Student: The target is the ribosome-associated translation inhibitor RaiA, from a Candidate phyla bacterium, and the binder is a 72-residue miniprotein.
Target sequence: MQIHIKGTNLELTDAIKNYAHEKISSLEKFYDGVLIARVEVGVTTKHHQKGNIFRAEANLEVPQKYNLRAEAEKEDLYMAINEVKDDLQRQIKKFKEKKRGNFKF
Starting binder, the first baseline: MSEMEILERIKAAIEARFSTLFKYEFEYIQQMRAGGGQPDPEIMKAFNQALNPLIKFLTRVEDRMLELEEEE

A model of the two together, with the target as the first chain:
């Protein structure tokens, strides 16, 4: 899959890019049909009472113009990226089960 | 203790270290940029050199955990 990573109000270090790339690319082990993944990571200013809140969002383009999307906000950017990956993994499982069920009939 | 249980502990330890280093890297960059300057390139290199091997380590641990699940 082709992976694009963008930062918003957050400087993209090599480590952030590598971590996001590794986590999102791991989804290929569950479904190899993802064409493009667009990842955005950043810091939000919504809730400053506890310090910074980090946001991750990813959009997966799969065949026939279907898109899978997830987002998360956490006090730790790596936790946010992990939650997005886990959400997309759950969506991939549901997407594959729907295809399998359709073929059984 | 099973291999899977040991790998889960290793994964948690790697993740905790990664979160700590990211927090301090983020704070350092924020402070340098707020002062109108830039982060010292050698300090940024040191952060990357500390973090990137942890990413590779985490990836191999997770791959091994997946292999164990497939062996069952």
Structures and outcomes here are computed, not measured: each change in binding reflects how favourably a structure prediction model judges that variant's interface.

Student: The first step makes two mutations in helix 1 of the binder, F18K/E25H. Does this variant bind the target more tightly than the baseline?

Tutor: No; predicted binding is far weaker, so the baseline stays. In the baseline, the binder's F18 packs against the target's Y19 and Y78, and its E25 rests on the target's T13. With both mutations in place, the model no longer settles on a clear placement of the binder, so there are no new contacts to read. Putting a charged lysine where a phenylalanine met two aromatic residues is a plausible problem, but E25H came along with it and the two can't be separated.

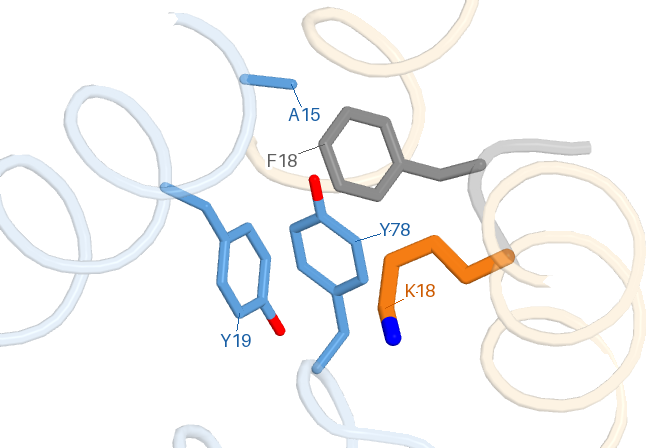
Close-up of F18K, with the old side chain in gray, the new one in orange and the target's A15, Y19 and Y78 in blue. In every panel, a dashed line is a polar contact in that particular model; the description keeps to bonds found in a majority of the models.

Student: Next, on the same baseline, comes I55E/L58M in helix 2. What's the effect on binding?

Tutor: Negative, and by a large margin in the prediction; the baseline is unchanged. The binder's I55 sits in the middle of the helix 2 contact, against the target's A15, N18, Y19 and E22. L58, one turn further on, makes only marginal contact with the target's Y19 and K23. Again the variant has no dependable pose. A likely reason is that E55 puts a negative charge where a greasy side chain was buried, close to the target's own acidic E22. L58M can't be cleared, though, because it was never tried alone.

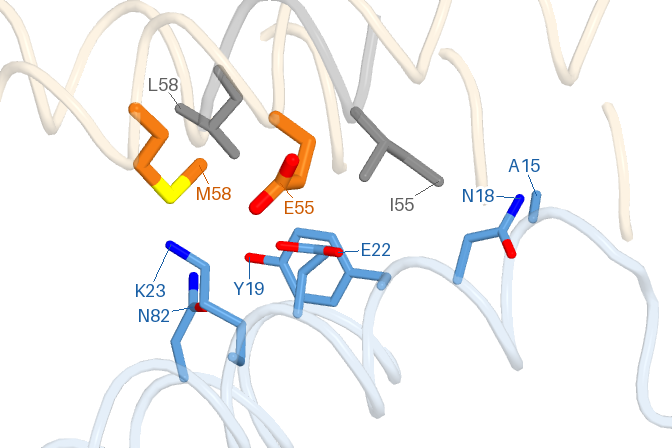
Close-up of I55E/L58M, with the target's A15, N18, Y19, E22, K23 and N82.

Student: The next step tests position 58 by itself, with L58W. What does that do to affinity for the target?

Tutor: It reduces it, according to the prediction, so L58 stays. The result is odd at first sight, because W58 packs properly on the target's Y19, where L58 hardly reached it. The binder's M44 also picks up the target's T13, while I55 lets go of A15. The contacts alone don't explain the loss. Tryptophan is much bulkier than leucine, and perhaps the helix has to shift to make room for it.

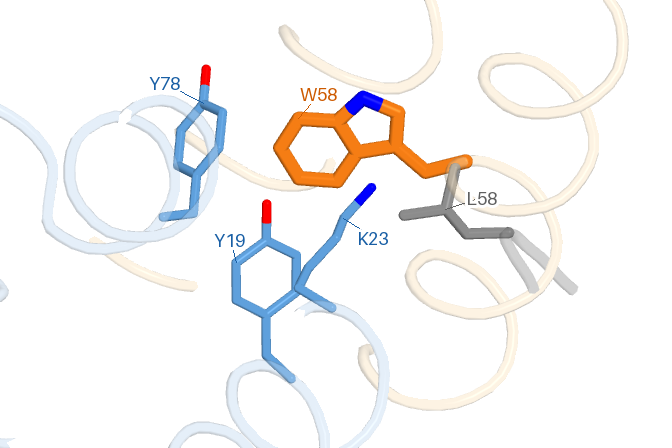
Close-up of L58W, with the target's Y19, K23 and Y78.

Student: Still in helix 2, the next step is L51E. What is its expected effect on binding?

Tutor: It is expected to diminish binding, and the baseline carries on as before. The binder's L51 packs on the target's A15, a small nonpolar residue. E51 still touches A15, but I55 loses its own contact there. The probable reason is polarity: a charged side chain gains little from lying against alanine, whereas leucine suits it well.

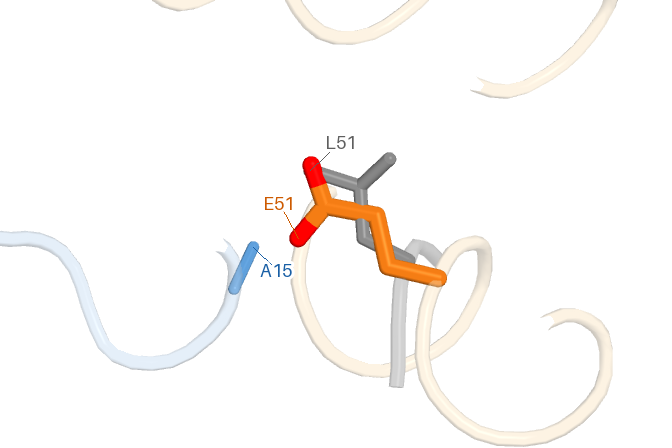
Close-up of L51E, with the target's A15.

Student: Now one mutation in each helix, F22I/L66E. Does the pair improve or worsen predicted binding to the target?

Tutor: It worsens it, so neither mutation is kept. The binder's F22 is a central residue of helix 1, packed on the target's I16, F54, L77 and Y78. I22 only grazes A15, I16 and L77. Near the end of helix 2, L66 packs on the target's K29, and E66 keeps that contact and adds a salt bridge to it. The new salt bridge evidently doesn't rescue the pair. Isoleucine's smaller, non-aromatic side chain probably fills the site less well, though the outcome belongs to both mutations.

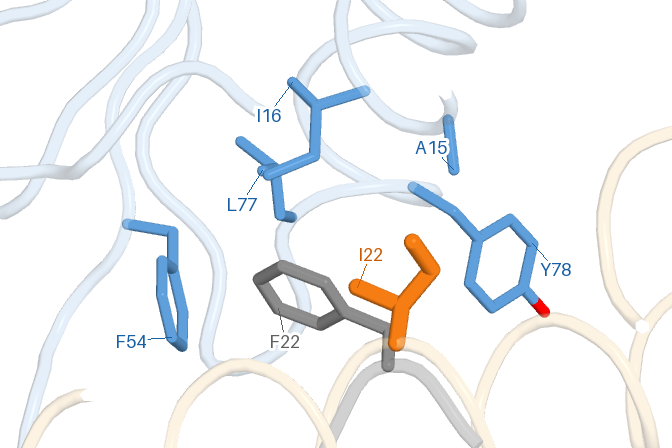
Close-up of F22I, with the target's A15, I16, F54, L77 and Y78.

Student: The following step returns to position 25 in helix 1, with E25R alone. Does this variant bind more tightly than the baseline?

Tutor: No; binding is predicted to be far weaker, and E25 stays. This time there is no partner mutation to share the blame. The binder's E25 packs on the target's T13, which looks like a modest contact, yet with R25 the model loses its grip on where the binder sits. The contacts don't show why. What can be said is that arginine replaces a negative charge with a positive one, so the acid itself may matter here.

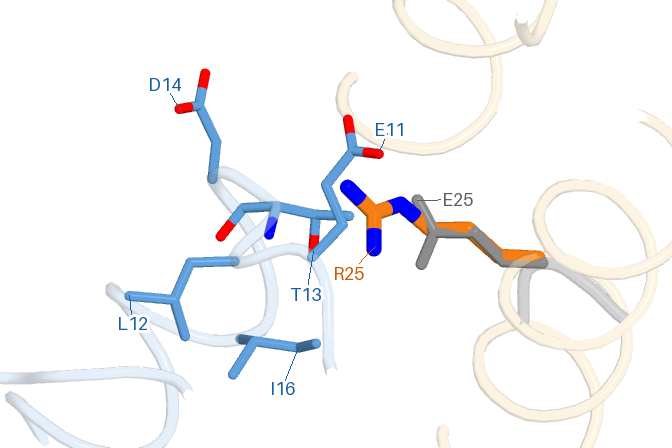
Close-up of E25R, the variant laid onto the earlier design's pose, with the target's E11, L12, T13, D14 and I16.

Student: Next door in helix 1, the step is F26L. What is the effect on binding?

Tutor: Negative, in the prediction, and F26 remains in the baseline. The binder's F26 reaches into a largely nonpolar pocket formed by the target's L10, V43, N52 and F54. L26 keeps L10 and F54 but drops V43 and N52. Around it, F22 loses F54 and I55 loses A15, while the binder's E15 gains a hydrogen bond to the target's Y78. Leucine is nonpolar too, so size and the missing ring are the likely shortfall.

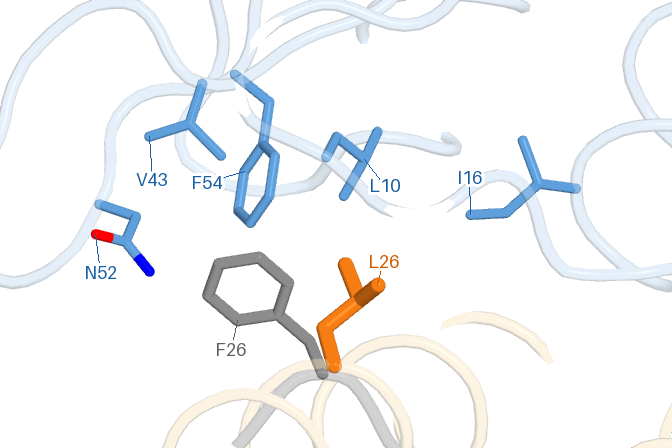
Close-up of F26L, with the target's L10, I16, V43, N52 and F54.

Student: Then a pair that trims one side chain on each helix, E25A/E62G. What does it do to affinity for the target?

Tutor: It is predicted to reduce it greatly, so the baseline stands. The binder's E25 packs on the target's T13, and E62 in helix 2 forms a salt bridge with the target's K23. Both acids vanish, and so does any trustworthy pose. Losing a charge pair and adding a flexible glycine to a helix could both hurt, but E25A alone might be enough. The step can't tell them apart.

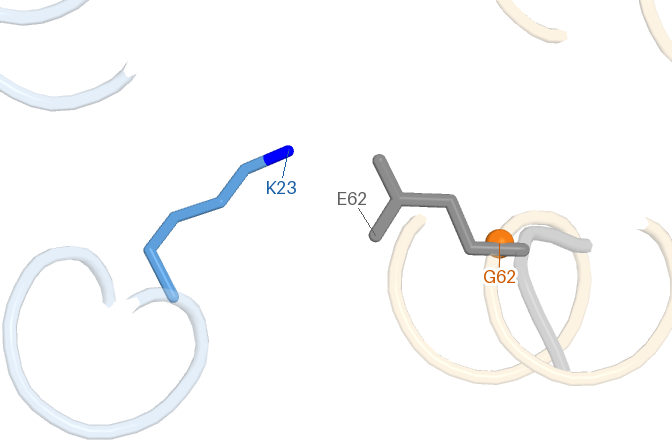
Close-up of E62G, the variant laid onto the earlier design's pose, with the target's K23.

Student: Histidine is tried at two places at once in F26H/L66H. What is the expected effect on binding?

Tutor: It is expected to diminish binding, and the baseline is not replaced. H26 packs on the target's F54 and hydrogen-bonds to N52, but loses L10 and V43. H66 swaps the target's K29 for its neighbour F30. Histidine has a ring, but a smaller and more polar one than phenylalanine's, which may suit the pocket around L10 and V43 poorly. L66H may contribute as well.

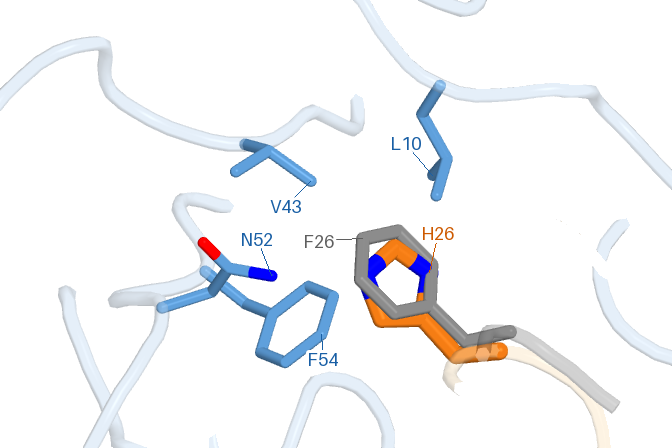
Close-up of F26H, with the target's L10, V43, N52 and F54.

Student: Position 26 again, now on its own with F26Q. Does it improve or worsen binding to the target?

Tutor: It worsens it, by the prediction, so F26 stays. Q26 gives up all of the phenylalanine's packing for one hydrogen bond from its side chain to the backbone of the target's E11. Elsewhere there are gains: the binder's N48 hydrogen-bonds to N18, L58 packs on K23 and D63 packs on K29. L51 and I55, however, both come off A15. The likely lesson is that a polar side chain can't stand in for a large nonpolar one in this pocket.

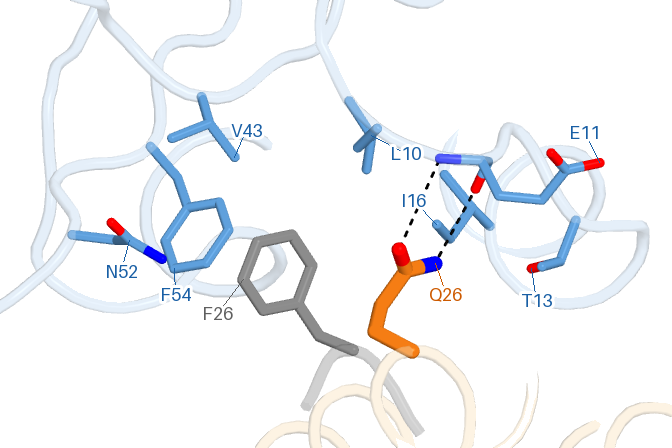
Close-up of F26Q, with the target's L10, E11, T13, I16, V43, N52 and F54.

Student: Two lysines go into helix 1 in the next step, E25K/R33K. Does the variant bind more tightly than the baseline?

Tutor: No; it is predicted to bind far more weakly, and the baseline holds. The binder's R33 forms a salt bridge with the target's E11, and lysine keeps that positive charge, so R33K looks the milder change on paper. E25K reverses the charge beside the target's T13. The model finds no reliable placement for the pair. That matches what E25R did alone, though R33K's share remains unknown.

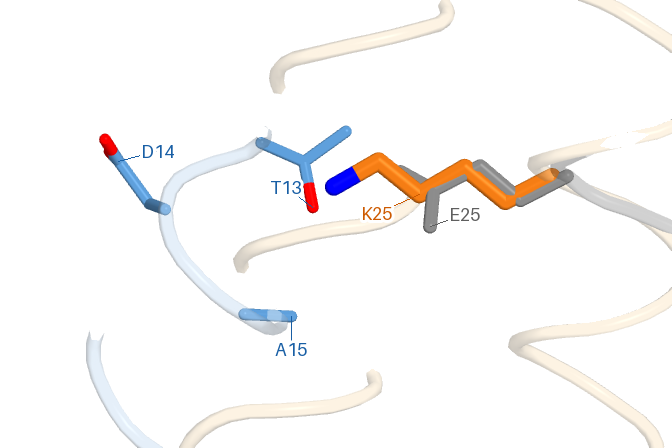
Close-up of E25K, the variant laid onto the earlier design's pose, with the target's T13, D14 and A15.

Student: Another helix 1 pair follows, F18M/I29Y. What's the effect on binding?

Tutor: Neutral, as predicted, so the baseline is kept. M18 still packs on the target's Y19 and Y78, just as F18 did, and Y29 still packs on E11, as I29 did. The one listed loss is the salt bridge between the binder's R33 and E11. Methionine is flexible and nonpolar, which probably lets it replace phenylalanine here. The two effects could also be cancelling out.

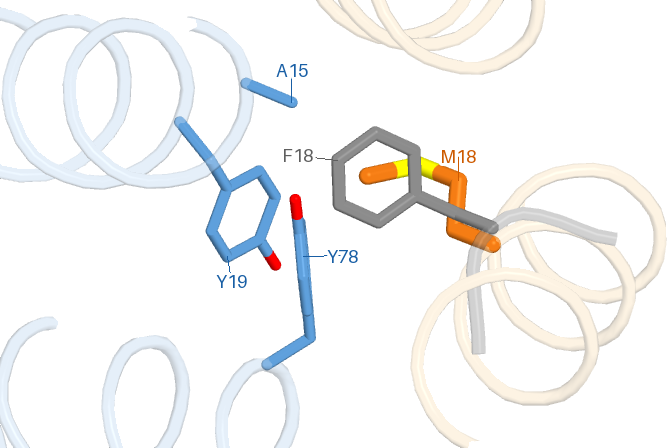
Close-up of F18M, with the target's A15, Y19 and Y78.

Student: Beside it in helix 1, the step is a single mutation, S19R. What does it do to affinity for the target?

Tutor: It raises it, in the prediction, and S19R becomes part of the new baseline. The binder's S19 made one hydrogen bond to the target's D76. R19 forms a salt bridge with D76 and also packs on D76, Y78 and M79. Two hydrogen bonds appear as well, from the binder's E15 to Y78 and from N48 to D14. Arginine's length and positive charge plausibly suit an acidic residue with larger neighbours. I55 loses A15 here too, so that loss alone doesn't signal a poor design.

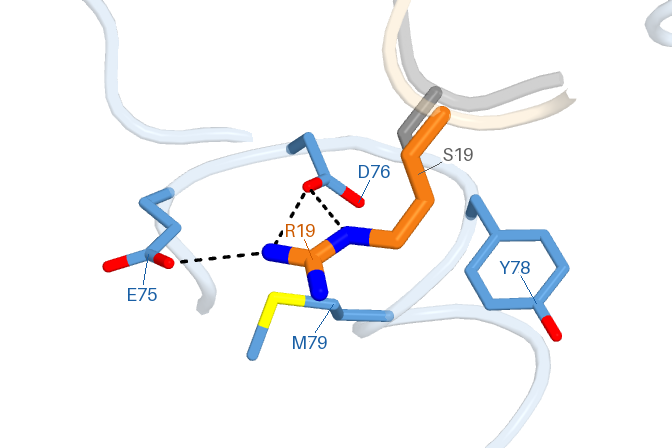
Close-up of S19R, with the target's E75, D76, Y78 and M79.

Student: From that new baseline, alanine goes in at two positions, R19A/N52A. What is the expected effect on binding?

Tutor: It is expected to diminish binding, so R19 and N52 both stay. A19 only skims the target's D76 and Y78, and the salt bridge is gone. In helix 2, N52 had a hydrogen bond to the target's N18, while A52 has no lasting contact at all. N48 also loses its bond to D14, and T59 its packing on E22. Alanine is probably too short to do either job, but the cost can't be divided between the two positions.

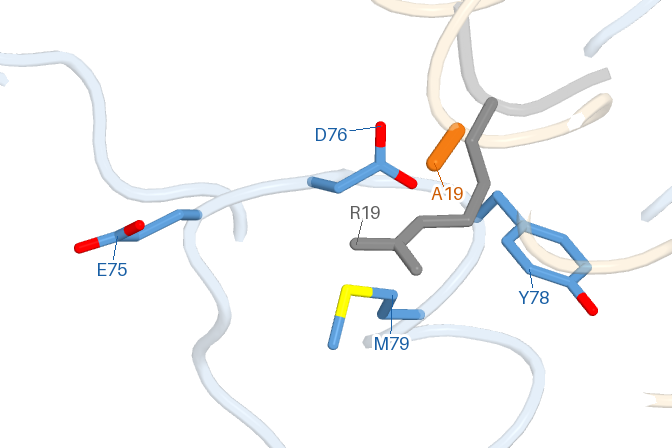
Close-up of R19A, with the target's E75, D76, Y78 and M79.

Student: Two neighbours in helix 1 change next, E25L/F26M. Does that improve or worsen binding to the target?

Tutor: It worsens it, with a large predicted drop, and the baseline is unchanged. Here a pose survives. L25 barely meets the target's T13. M26 packs on L10, I16 and F54 but not on V43 or N52. New hydrogen bonds, from the binder's Q30 to N52 and from N48 to the backbone of A15, don't make up for it, and N48 loses D14. Leucine lacks glutamate's charge and methionine lacks a ring, so either could be at fault.

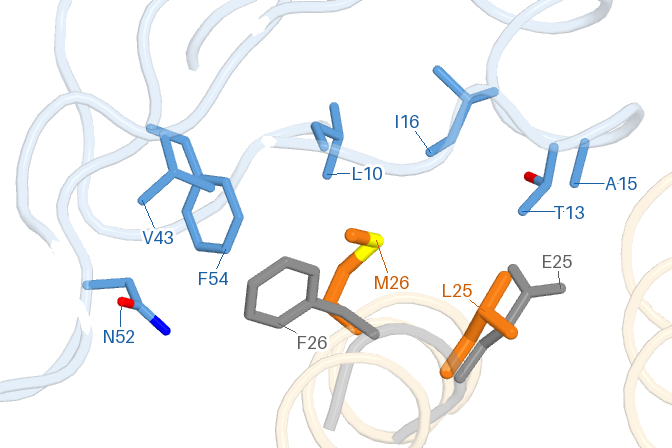
Close-up of E25L/F26M, with the target's L10, T13, A15, I16, V43, N52 and F54.

Student: The next pair joins the loop between the helices to helix 2, P39K/N52F. Does it bind more tightly than the baseline?

Tutor: Yes, it is predicted to bind more tightly, and both mutations enter the baseline. P39 had no lasting contact, whereas K39 packs on the target's E11 and forms a salt bridge with it. F52 trades the hydrogen bond to the target's N18 for packing on D14, A15 and N18. N48 loses its packing on D14. Opposite charges in the loop and more nonpolar surface in the helix are both reasonable explanations, and nothing here separates them.

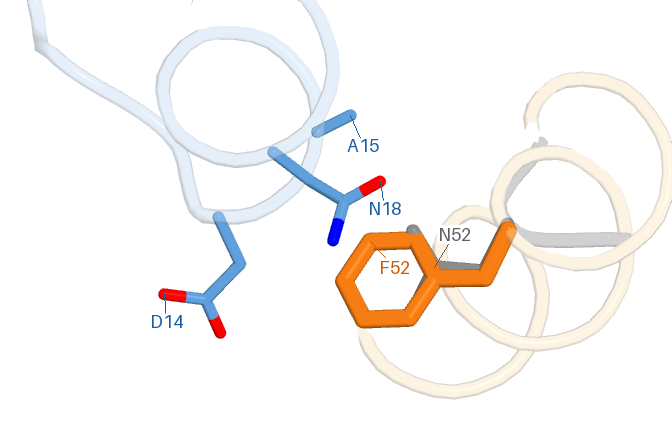
Close-up of N52F, with the target's D14, A15 and N18.

Student: On that baseline, helix 1 receives F18P/E25V. What's the effect on binding?

Tutor: Negative, with a large predicted loss, so F18 and E25 are retained. F18 still packs on the target's Y19 and Y78, and E25 now hydrogen-bonds to T13 as well as packing on it. The double mutant has no clear pose. Proline tends to break helices, which is a likely problem inside helix 1, while valine can't offer glutamate's charge or its hydrogen bond. Either may be responsible.

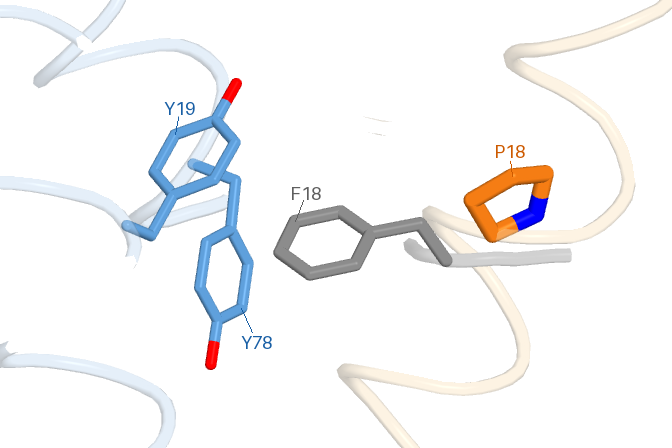
Close-up of F18P, with the target's Y19 and Y78.

Student: Two phenylalanines become leucines in F18L/F52L, one in each helix. What does that do to affinity for the target?

Tutor: It raises it, by the prediction, and the pair joins the baseline. Counting contacts wouldn't have told you so. L18 keeps the target's Y78 but not Y19, and L52 keeps N18 but not D14 or A15. The binder's F22 moves onto Y19 and leaves L77 and Y78. Perhaps the smaller side chains let the helices settle better, but that is a guess, and the credit is shared.

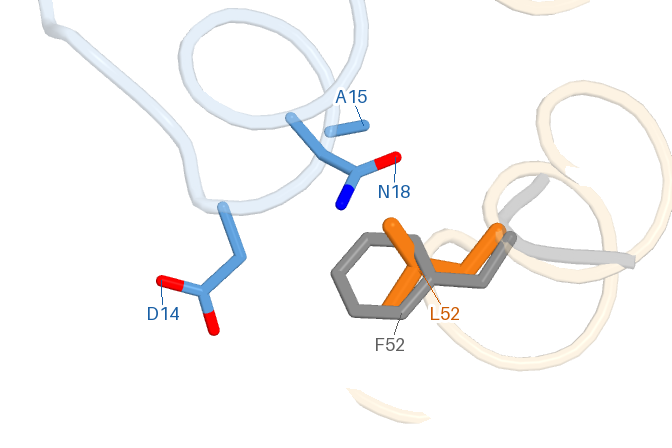
Close-up of F52L, with the target's D14, A15 and N18.

Student: From there, the step is F22M/L52T. What is the expected effect on binding?

Tutor: It is expected to diminish binding, so F22 and L52 stay. M22 packs on the target's Y19, L77 and Y78 but gives up A15 and I16. T52 scarcely touches N18. R19 no longer packs on D76, and N48 loses its hydrogen bond to D14. Threonine is smaller and more polar than leucine, and methionine has no ring, so each could plausibly cost something.

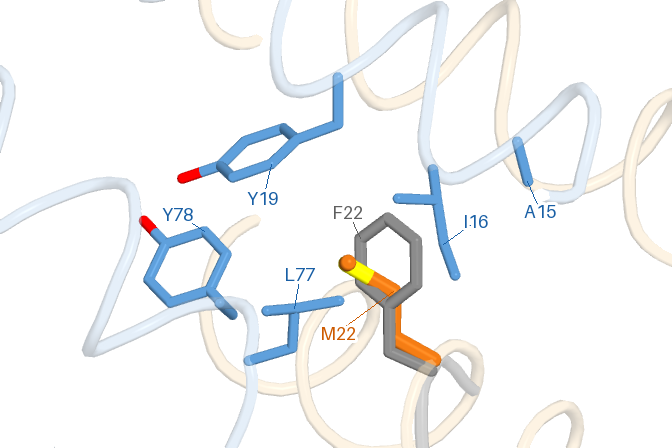
Close-up of F22M, with the target's A15, I16, Y19, L77 and Y78.

Student: Which design stands at the end?

Tutor: The baseline from the F18L/F52L step. It differs from the start by F18L, S19R, P39K and N52L, and is predicted to bind far better than the start.
Final binder: MSEMEILERIKAAIEARLRTLFKYEFEYIQQMRAGGGQKDPEIMKAFNQALLPLIKFLTRVEDRMLELEEEE

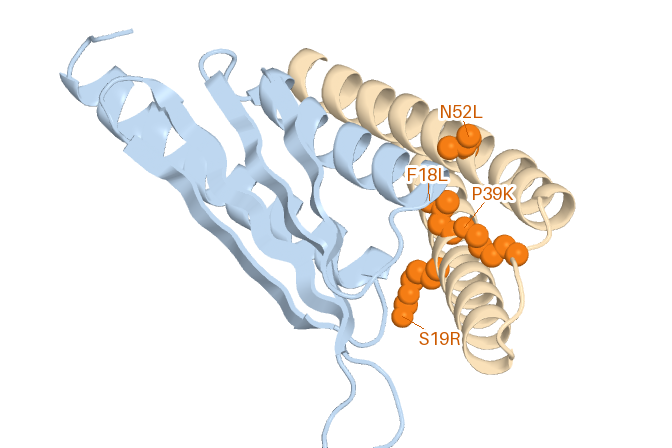
The whole final complex, with the target in pale blue, the binder in pale orange and the side chains that differ from the start as orange spheres.

Student: So what does this target want from a binder?

Tutor: The predictions favor a nonpolar core with charges placed around it. At 26, keep phenylalanine for the pocket around the target's L10, V43, N52 and F54: leucine and glutamine each lost on their own, and histidine and methionine lost in pairs. Phenylalanine also looks best at 22, though isoleucine and methionine were only tried alongside other mutations.

Keep glutamate at 25, by the target's T13. Arginine failed badly alone, and every pair that replaced this glutamate fell far behind.

At 18, facing Y78, leucine or methionine seems acceptable, while lysine and proline appeared only in pairs that did badly. In helix 2, leucine at 51 is favored over glutamate, and leucine at 58 over tryptophan. I55 is best left nonpolar, with the caution that I55E had a partner. At 52, by N18, the larger nonpolar side chains came in winning pairs, and alanine and threonine in losing ones.

For charge, arginine at 19 to meet D76 has the clearest support. Lysine at 39 to meet E11 is promising but unproven alone. The acids at 62 and 63 face the target's K23 and K29 and seem worth keeping, though neither was tested by itself.

Avoid charge or polarity in the nonpolar core, and don't judge a mutation by its number of contacts: L58W gained packing and lost, while F18L/F52L gave some up and won.